Review of an antibody Fv designed against a Roseobacteraceae thioredoxin

The binder covered a surface near the C-terminus of a Roseobacteraceae thioredoxin, made up of a strand, a helix and the loop between them. Every structure and every effect on binding described here was computed rather than measured.

Target: MVDYIDDTDFDAKVLKSDTINVVLFRATWAGSSNFAYLDLERAEKSFPQTAKAFYLDMDYSVKVPQTYSVNIYPTFLVFQNGKEVFRYPSWPAPIDILGWISDLKD

Starting Fv: VH: QVQLQQPGAELVKPGASVKLSCKASGYDFIDYYSHWVKQRPGRGLEWIGRINPRYDITKYNEKFKSKATLTVDKPSSTAYMQLSSLTSEDSAVYYCARAEVATRSSIDYWGQGTTLTVSS VL: QAVVTQESALTTSPGETVTLTCRSSTGAVTDGYYVNWVQEKPDHLFTGLIGGGNKRYPGVPARFSGSLIGDKAALTITGAQTEDEAIYFCALREDSLLVFGGGTKLTVL

Folding the sequences together gives this model.
Amino acid sequence: MVDYIDDTDFDAKVLKSDTINVVLFRATWAGSSNFAYLDLERAEKSFPQTAKAFYLDMDYSVKVPQTYSVNIYPTFLVFQNGKEVFRYPSWPAPIDILGWISDLKD
Amino acid sequence: QVQLQQPGAELVKPGASVKLSCKASGYDFIDYYSHWVKQRPGRGLEWIGRINPRYDITKYNEKFKSKATLTVDKPSSTAYMQLSSLTSEDSAVYYCARAEVATRSSIDYWGQGTTLTVSS
Amino acid sequence: QAVVTQESALTTSPGETVTLTCRSSTGAVTDGYYVNWVQEKPDHLFTGLIGGGNKRYPGVPARFSGSLIGDKAALTITGAQTEDEAIYFCALREDSLLVFGGGTKLTVL
């Protein structure tokens, strides 16, 4: 399940988590953001137990996008051990969400 | 124009360390892995590891974890590989190469390699 | 640890179609996205050919194509040319590691 997050719970759910956290920054009115969400939802069905999926709506959350310099949507960021470890700031280029997670495993 | 510039040769003594450089130009350095590959005559290619320069995140072939250390200098768009405790088994040609991080595509551009000779 | 096996040498002629193969010791190659093909020409000139699921990199001639054949990855050169004489390496992703094959020396006579 791709969990909704915003400025109020990002720290607890993403930064203070011990999982690899894939976060989609989207705007629900943008078609490309909707296709990116569907890609994330499909990939999440195959996530290892050490990974989680989230989405954030850039229309309702300003602080997190600003902190991480997310200026375009859709953008994927991946977090591990409280730090950004990967970004994919464009769509519809070929994406491999499961591959991003695999590259970050020890 | 994508270029990966490596010194042509290094001569070092057994037991020493060496730091091999790979200066990138013609692309956004922080968007591409820098891979390092070893080639010895008759032994093909061995992947040493890669570094994601945006985050300084490395992945190593287990065979090389105690031998190689990968770093980057982002301002100069330069990747480095340090090889420690050199022996004759480390004499080889060492390549840097790039691969786009986001697409996880294969290596598309290679440096011309640095020939390392470990000789007493 | 995985071993990636390629033909040691193949000979072809200009205009012929030739296929190079790449096999993993850990099982069938089932996902072409993780198959990489690299060409080595004299003076250590390495050029990426194909990666990310049969995708040719910019500047790579259309005569090069990647595929899966049976349990192996394959590189096919349709209408080989004399400048295609080179060593060809495959690389497979195994558990987020990159493993190179031993290389195939292609001779074009």

Residues are numbered sequentially along each chain. At the start, heavy Tyr55 lay along the target strand from Glu84 to Arg87, while heavy Val101 and Ala102 met target Phe86 and Tyr88. Heavy Arg104 formed salt bridges with target Asp96 in the loop and Asp103 in the helix, and light Arg93 also paired with Asp103. Each design was made from, and compared with, the best one so far, called the reference.

Design 1. Aspartate in place of heavy Tyr55 and leucine in place of heavy Thr103 made the Fv a much poorer predicted binder than the reference. No reliable pose emerged. Tyr55 had packed on target Glu84, Val85 and Phe86 and hydrogen-bonded to Glu84 and the Arg87 backbone, whereas Thr103 had only grazed the target. Trading that ring for a short acid beside Glu84 was the likelier cause.

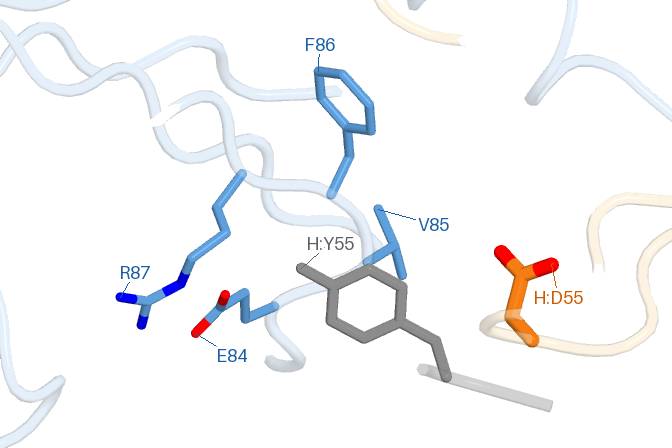
Aspartate in place of heavy Tyr55 by target Glu84 to Arg87, with the old side chain gray, the new one orange and target residues blue, as in all the close-ups. Dashes in these pictures mark polar contacts in a single prediction; some don't hold up in repeat predictions, and the text doesn't count them.

Design 2. With leucine in place of heavy Arg54, alanine in place of heavy Val101, tryptophan in place of light Tyr33 and lysine in place of light Ser96, the computed verdict was severe impairment. The old residues had met target Arg87, Phe86, Asp96 and Ser102, respectively. Although leucine removed a positive charge from beside Arg87, the complex could not be placed with confidence, and no single replacement could be blamed.

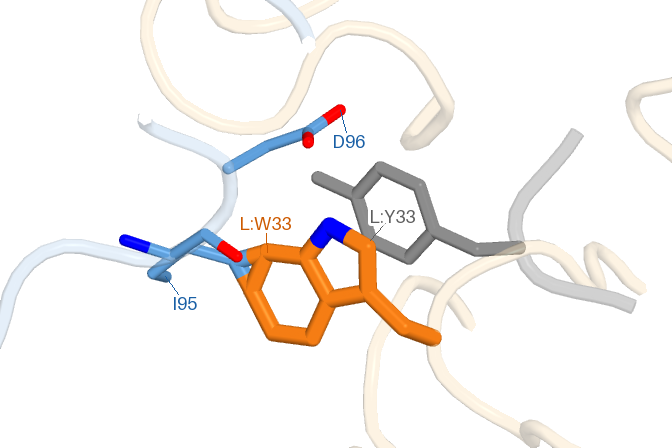
Tryptophan in place of light Tyr33, with target Ile95 and Asp96.

Design 3. Once histidine stood in place of both heavy Tyr55 and light Ser96, the Fv became a far weaker binder in the model. Its pose was uncertain. Histidine is aromatic but shorter than tyrosine, and may have failed to span the strand. The serine's hydrogen bond to the backbone of target Ser102 was also at stake.

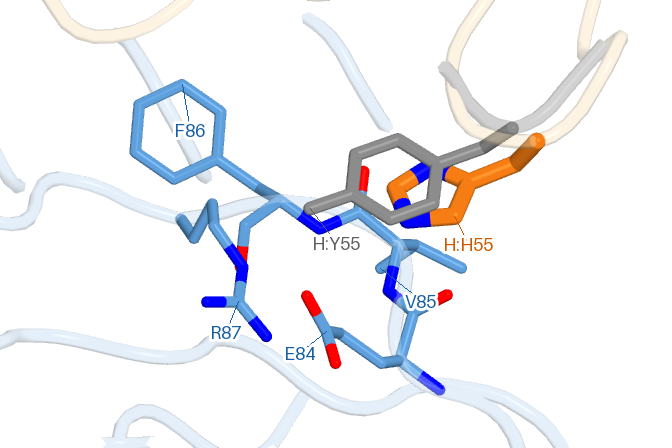
Histidine in place of heavy Tyr55, overlaid on the reference pose with target Glu84 to Arg87.

Design 4. The heavy-chain variant with histidine in place of Tyr33, valine in place of Arg50, aspartate in place of Tyr55 and valine in place of Ile57 was predicted to bind far less strongly. Again there was no dependable pose. Besides the contacts of Tyr55, it put at risk the Tyr33 hydrogen bond to target Asp103 and the packing of Ile57 on target Val85.

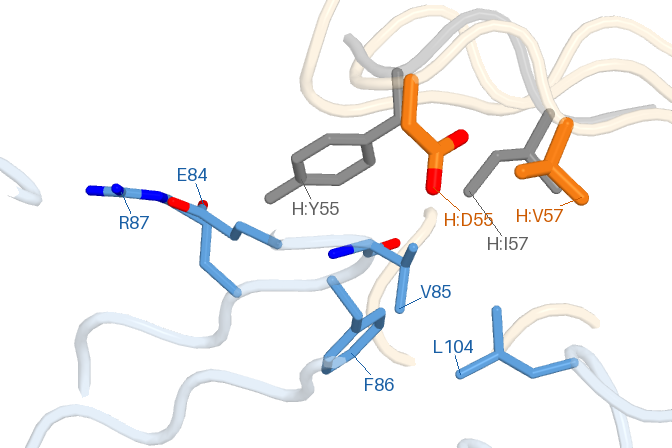
Aspartate in place of heavy Tyr55 and valine in place of heavy Ile57, overlaid on the reference pose with target Glu84 to Arg87 and Leu104.

Design 5. After arginine in place of heavy Tyr55, isoleucine in place of heavy Thr103, leucine in place of heavy Arg104 and asparagine in place of light Arg93, predicted binding was greatly reduced. The model found no convincing pose. The strand-covering tyrosine and both arginines that had paired with the target's aspartates were gone at once, so their roles could not be separated.

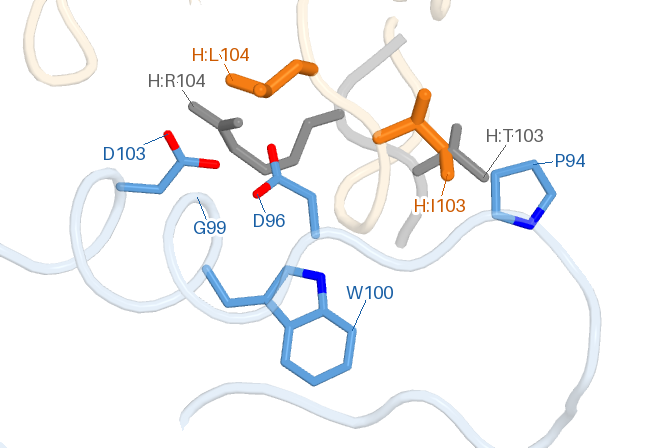
Leucine in place of heavy Arg104 and isoleucine in place of heavy Thr103, overlaid on the reference pose with target Pro94, Asp96, Gly99, Trp100 and Asp103.

Design 6. Tyrosine in place of heavy Arg104 and phenylalanine in place of light Tyr34 made the Fv a much better predicted binder. The pose shifted. Tyr104 gave up the arginine's salt bridges and packed only on target Gly99, while Phe34 exchanged a hydrogen bond to target Asp96 for packing across Pro94, Ile95 and Asp96. Light Arg93 switched from target Asp103 to Asp96, and the heavy Val101 backbone gained a hydrogen bond to target Trp100. The loop seemed to suit nonpolar cover with a charged partner alongside. This design became the reference.

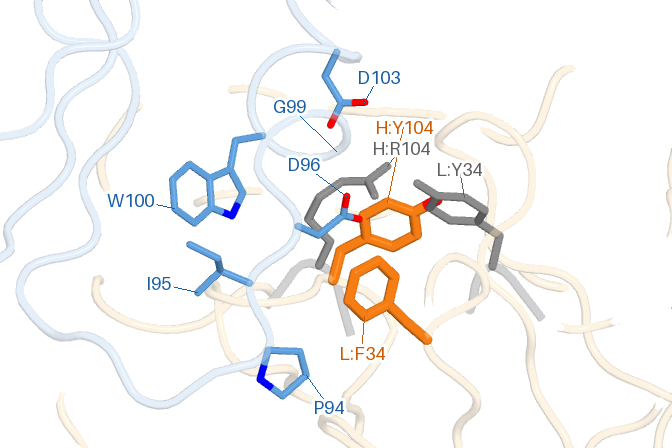
Tyrosine in place of heavy Arg104 and phenylalanine in place of light Tyr34, with target Pro94 to Asp96, Gly99, Trp100 and Asp103.

Design 7. With leucine in place of heavy Arg50 and proline in place of light Gly52, the computed verdict was impairment. In the shifted pose, Arg50 had formed a salt bridge with target Asp103, whereas leucine made no lasting contact. Proline added packing on target Pro94, which apparently did not offset the lost charge pair.

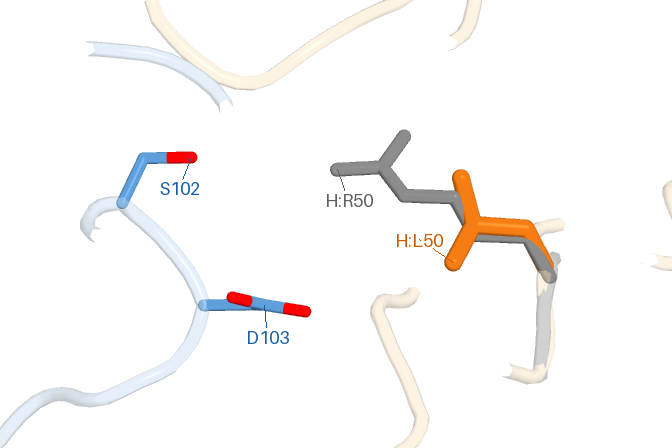
Leucine in place of heavy Arg50, with target Ser102 and Asp103.

Design 8. Once tryptophan stood in place of heavy Ile57 and arginine in place of light Phe34, the Fv became a far weaker predicted binder. Tryptophan hydrogen-bonded to the backbone of target Val85 and still touched Asp103, but lost the isoleucine's packing on Val85 and Leu104. Arginine made no stable contact, even with the acidic target Asp96. Losing nonpolar packing at both sites plausibly explained the drop.

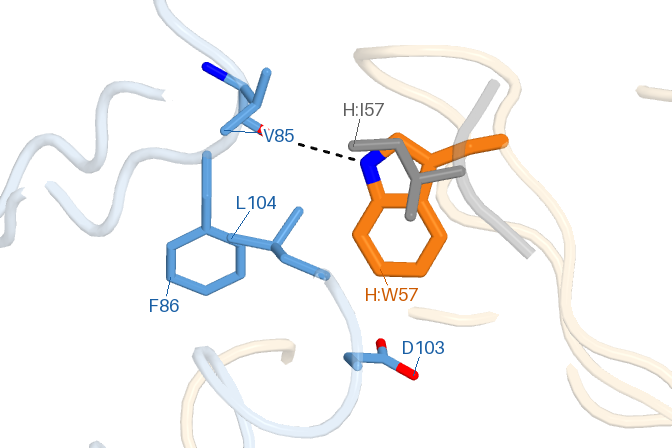
Tryptophan in place of heavy Ile57, with target Val85, Phe86, Asp103 and Leu104.

Design 9. The variant with leucine in place of heavy Val101 and proline in place of heavy Tyr104 was predicted to bind more strongly. Leucine kept the valine's contacts with target Phe86, Tyr88 and Trp100. Proline packed on target Asp96, Gly99 and Trp100, where tyrosine had reached only Gly99. Its compact ring may have fitted the helix better and stiffened the binder's loop, though it was not tested alone. Both replacements entered the reference.

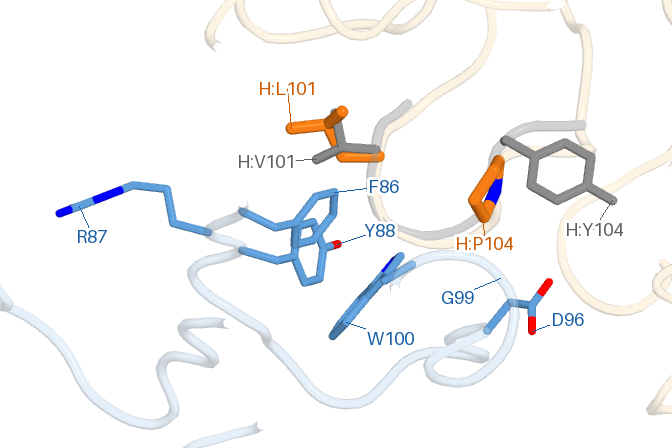
Leucine in place of heavy Val101 and proline in place of heavy Tyr104, with target Phe86 to Tyr88, Asp96, Gly99 and Trp100.

Design 10. After serine in place of light Asn54 and asparagine in place of light Lys55, modelled binding was essentially unchanged. Neither old residue had held a steady contact, and the new Asn55 only brushed target Pro94, as might be expected at the rim of an interface. The reference was kept.

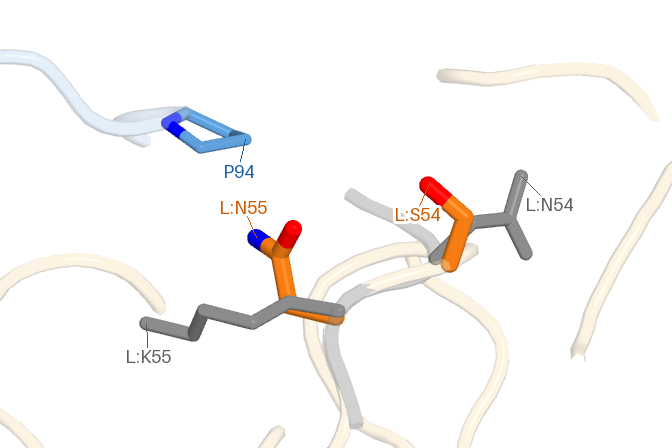
Serine in place of light Asn54 and asparagine in place of light Lys55, with target Pro94.

Design 11. Asparagine in place of heavy Tyr33, arginine in place of heavy Ala102, alanine in place of light Gly52 and glycine in place of light Ser96 made the Fv a much poorer predicted binder. Arginine added contacts with target Tyr88 and Ile95, but neighbouring heavy Leu101 came off Tyr88, perhaps crowded by the long side chain. Heavy Asn33 made no steady contact, and light Gly96 lost most of the serine's packing on target Ser102.

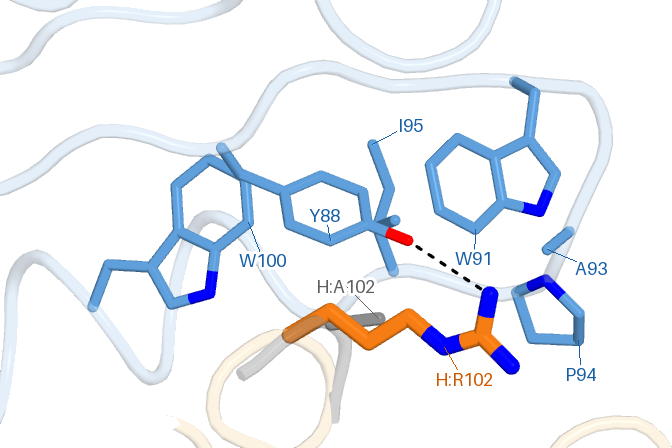
Arginine in place of heavy Ala102, with target Tyr88, Trp91, Ala93 to Ile95 and Trp100.

Design 12. With isoleucine in place of heavy Tyr33 and tyrosine in place of heavy Lys59, the computed verdict was impairment. Isoleucine lost the faint contacts of Tyr33. Tyr59 still packed on target Asp103, but lacked the lysine's positive charge and its hydrogen bond to the backbone of target Ser102. Heavy Pro104 also left target Asp96 and Gly99, suggesting a looser seat on the helix.

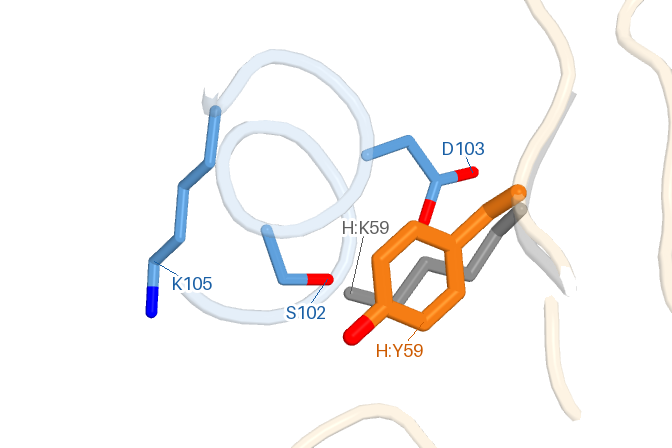
Tyrosine in place of heavy Lys59, with target Ser102, Asp103 and Lys105.

Design 13. Once tryptophan stood in place of light Gly52 and tyrosine in place of light Arg93, the Fv became a far weaker binder in the model. Tyrosine exchanged the salt bridge with target Asp96 for a hydrogen bond to Ser102. Tryptophan packed on target Pro94 and Asp96, while light Phe34 lost its hold on that loop and heavy Leu101 left target Tyr88. Both crowding and the missing charge could have contributed.

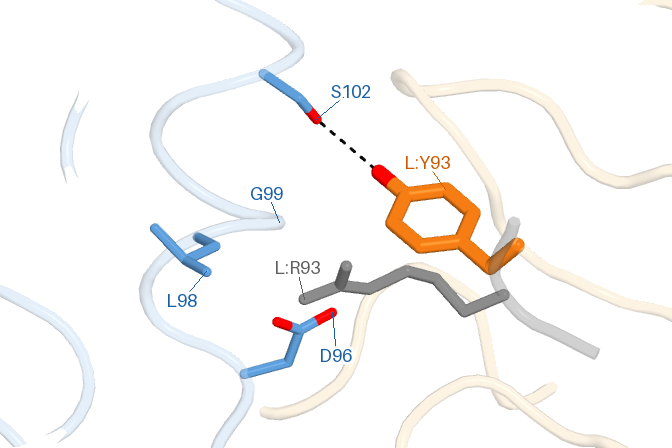
Tyrosine in place of light Arg93, with target Asp96, Leu98, Gly99 and Ser102.

Design 14. The variant with methionine in place of heavy Ser34, glutamine in place of heavy Glu100, isoleucine in place of heavy Thr103 and threonine in place of light Gly53 was predicted to bind more strongly. Of the new residues, only isoleucine made steady contact, extending the threonine's packing on target Ile95 to Pro94 and Asp96. That offered the clearest explanation, although the others may have acted indirectly. All four were carried into the reference.

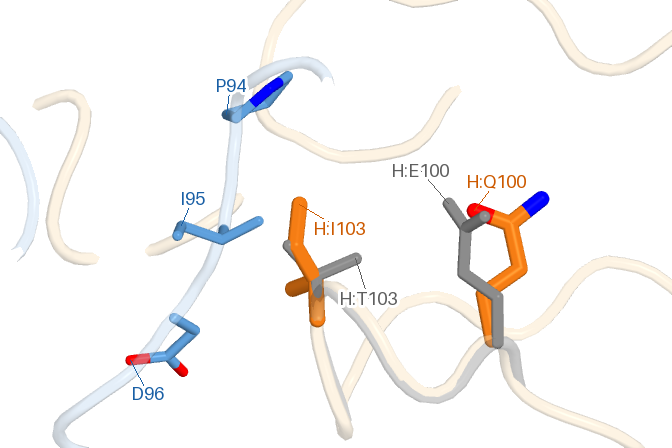
Isoleucine in place of heavy Thr103 and glutamine in place of heavy Glu100, with target Pro94 to Asp96.

Design 15. After tyrosine in place of heavy Ile57 and valine in place of light Lys55, predicted binding was greatly reduced. Tyrosine kept contact with target Val85 and Leu104 but lost Asp103. Lys55 had by now come to pack on target Pro94, which valine scarcely reached. These small losses did not fully explain so large a fall.

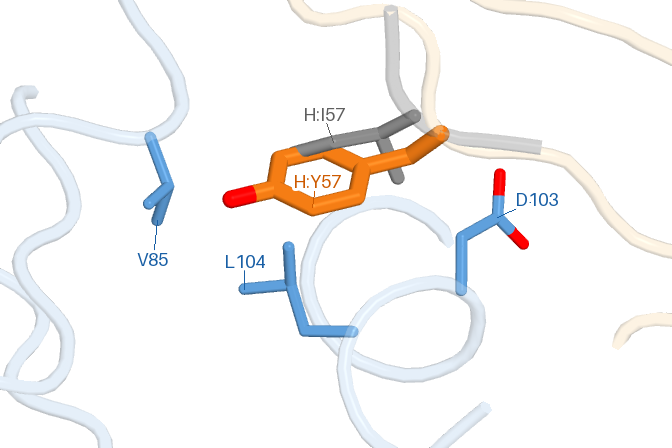
Tyrosine in place of heavy Ile57, with target Val85, Asp103 and Leu104.

Design 16. Proline in place of heavy Ala102 and valine in place of heavy Ile103 made the Fv a poorer predicted binder. Proline added packing on target Ile95, but the shorter valine no longer reached target Asp96. The backbone of heavy Leu101 also lost its hydrogen bond to target Trp100, possibly because proline constrained the adjacent chain.

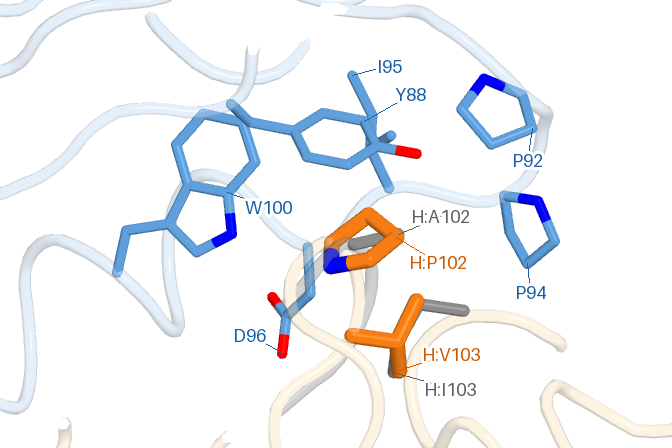
Proline in place of heavy Ala102 and valine in place of heavy Ile103, with target Tyr88, Pro92, Pro94 to Asp96 and Trp100.

Design 17. With leucine in place of heavy Ile103 and glycine in place of heavy Pro104, the computed verdict was severe impairment. Leucine touched the same target loop residues as isoleucine, but glycine lost the proline's packing on target Asp96, Gly99 and Trp100. The missing ring, and perhaps the added flexibility, seemed the likelier cause.

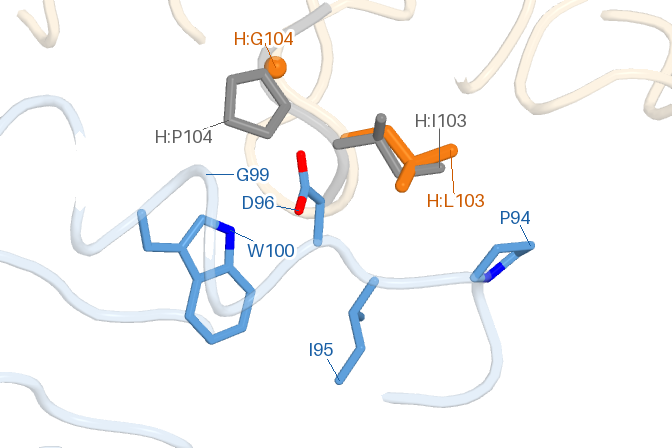
Leucine in place of heavy Ile103 and glycine in place of heavy Pro104, with target Pro94 to Asp96, Gly99 and Trp100.

Design 18. Once isoleucine stood in place of heavy Tyr55 and arginine in place of heavy Ala102, the Fv became a far weaker predicted binder. Isoleucine lost the tyrosine's hydrogen bonds and most of its packing, and heavy Ile57 came off target Val85. Arginine gained a hydrogen bond to the backbone of target Pro94, but heavy Leu101 left target Tyr88, as in design 11.

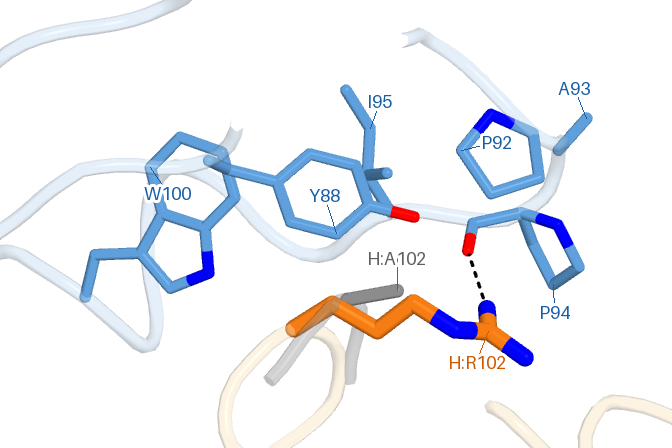
Arginine in place of heavy Ala102, with target Tyr88, Pro92 to Ile95 and Trp100.

Design 14, which combined its own replacements with those retained from designs 6 and 9, was the best overall. It had a confidently modelled interface and was predicted to bind far better than the starting Fv.

Its sequence: VH: QVQLQQPGAELVKPGASVKLSCKASGYDFIDYYMHWVKQRPGRGLEWIGRINPRYDITKYNEKFKSKATLTVDKPSSTAYMQLSSLTSEDSAVYYCARAQLAIPSSIDYWGQGTTLTVSS VL: QAVVTQESALTTSPGETVTLTCRSSTGAVTDGYFVNWVQEKPDHLFTGLIGGTNKRYPGVPARFSGSLIGDKAALTITGAQTEDEAIYFCALREDSLLVFGGGTKLTVL

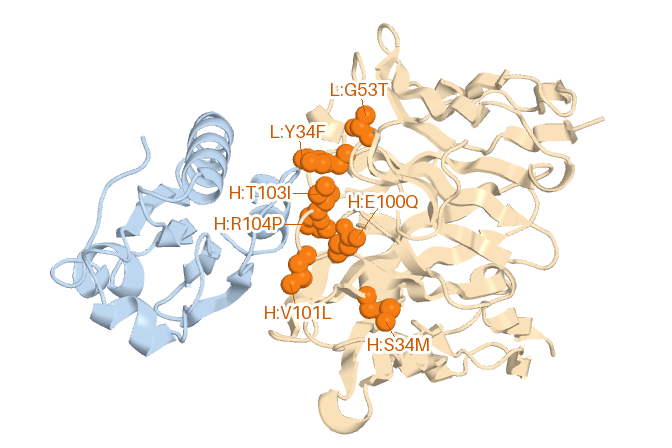
The final complex, with the target pale blue, the binder pale orange and side chains that differ from the start as orange spheres.

Because replacements always came in groups, the preferences at individual positions remain inferences. On the target strand, the predictions favored tyrosine at heavy 55, where it supplied both a flat ring and hydrogen bonds, with aliphatic side chains at heavy 57 against Val85 and at heavy 101 against Phe86 and Tyr88. On the target loop and helix, they favored a small alanine at heavy 102, isoleucine at heavy 103, proline at heavy 104 and phenylalanine at light 34, along with heavy-chain backbone hydrogen bonds to Asp96 and Trp100. Positive charge was best supplied from the flanks, with light Arg93 paired to target Asp96, and heavy Arg50 and Lys59 at target Asp103.

The predictions argued against replacing heavy Tyr55, removing those flanking charges, or introducing aromatics at heavy 57, arginine at heavy 102 or light 34, or glycine at heavy 104. New contacts from a bulkier side chain did not pay off in designs where neighbouring residues lost their own packing.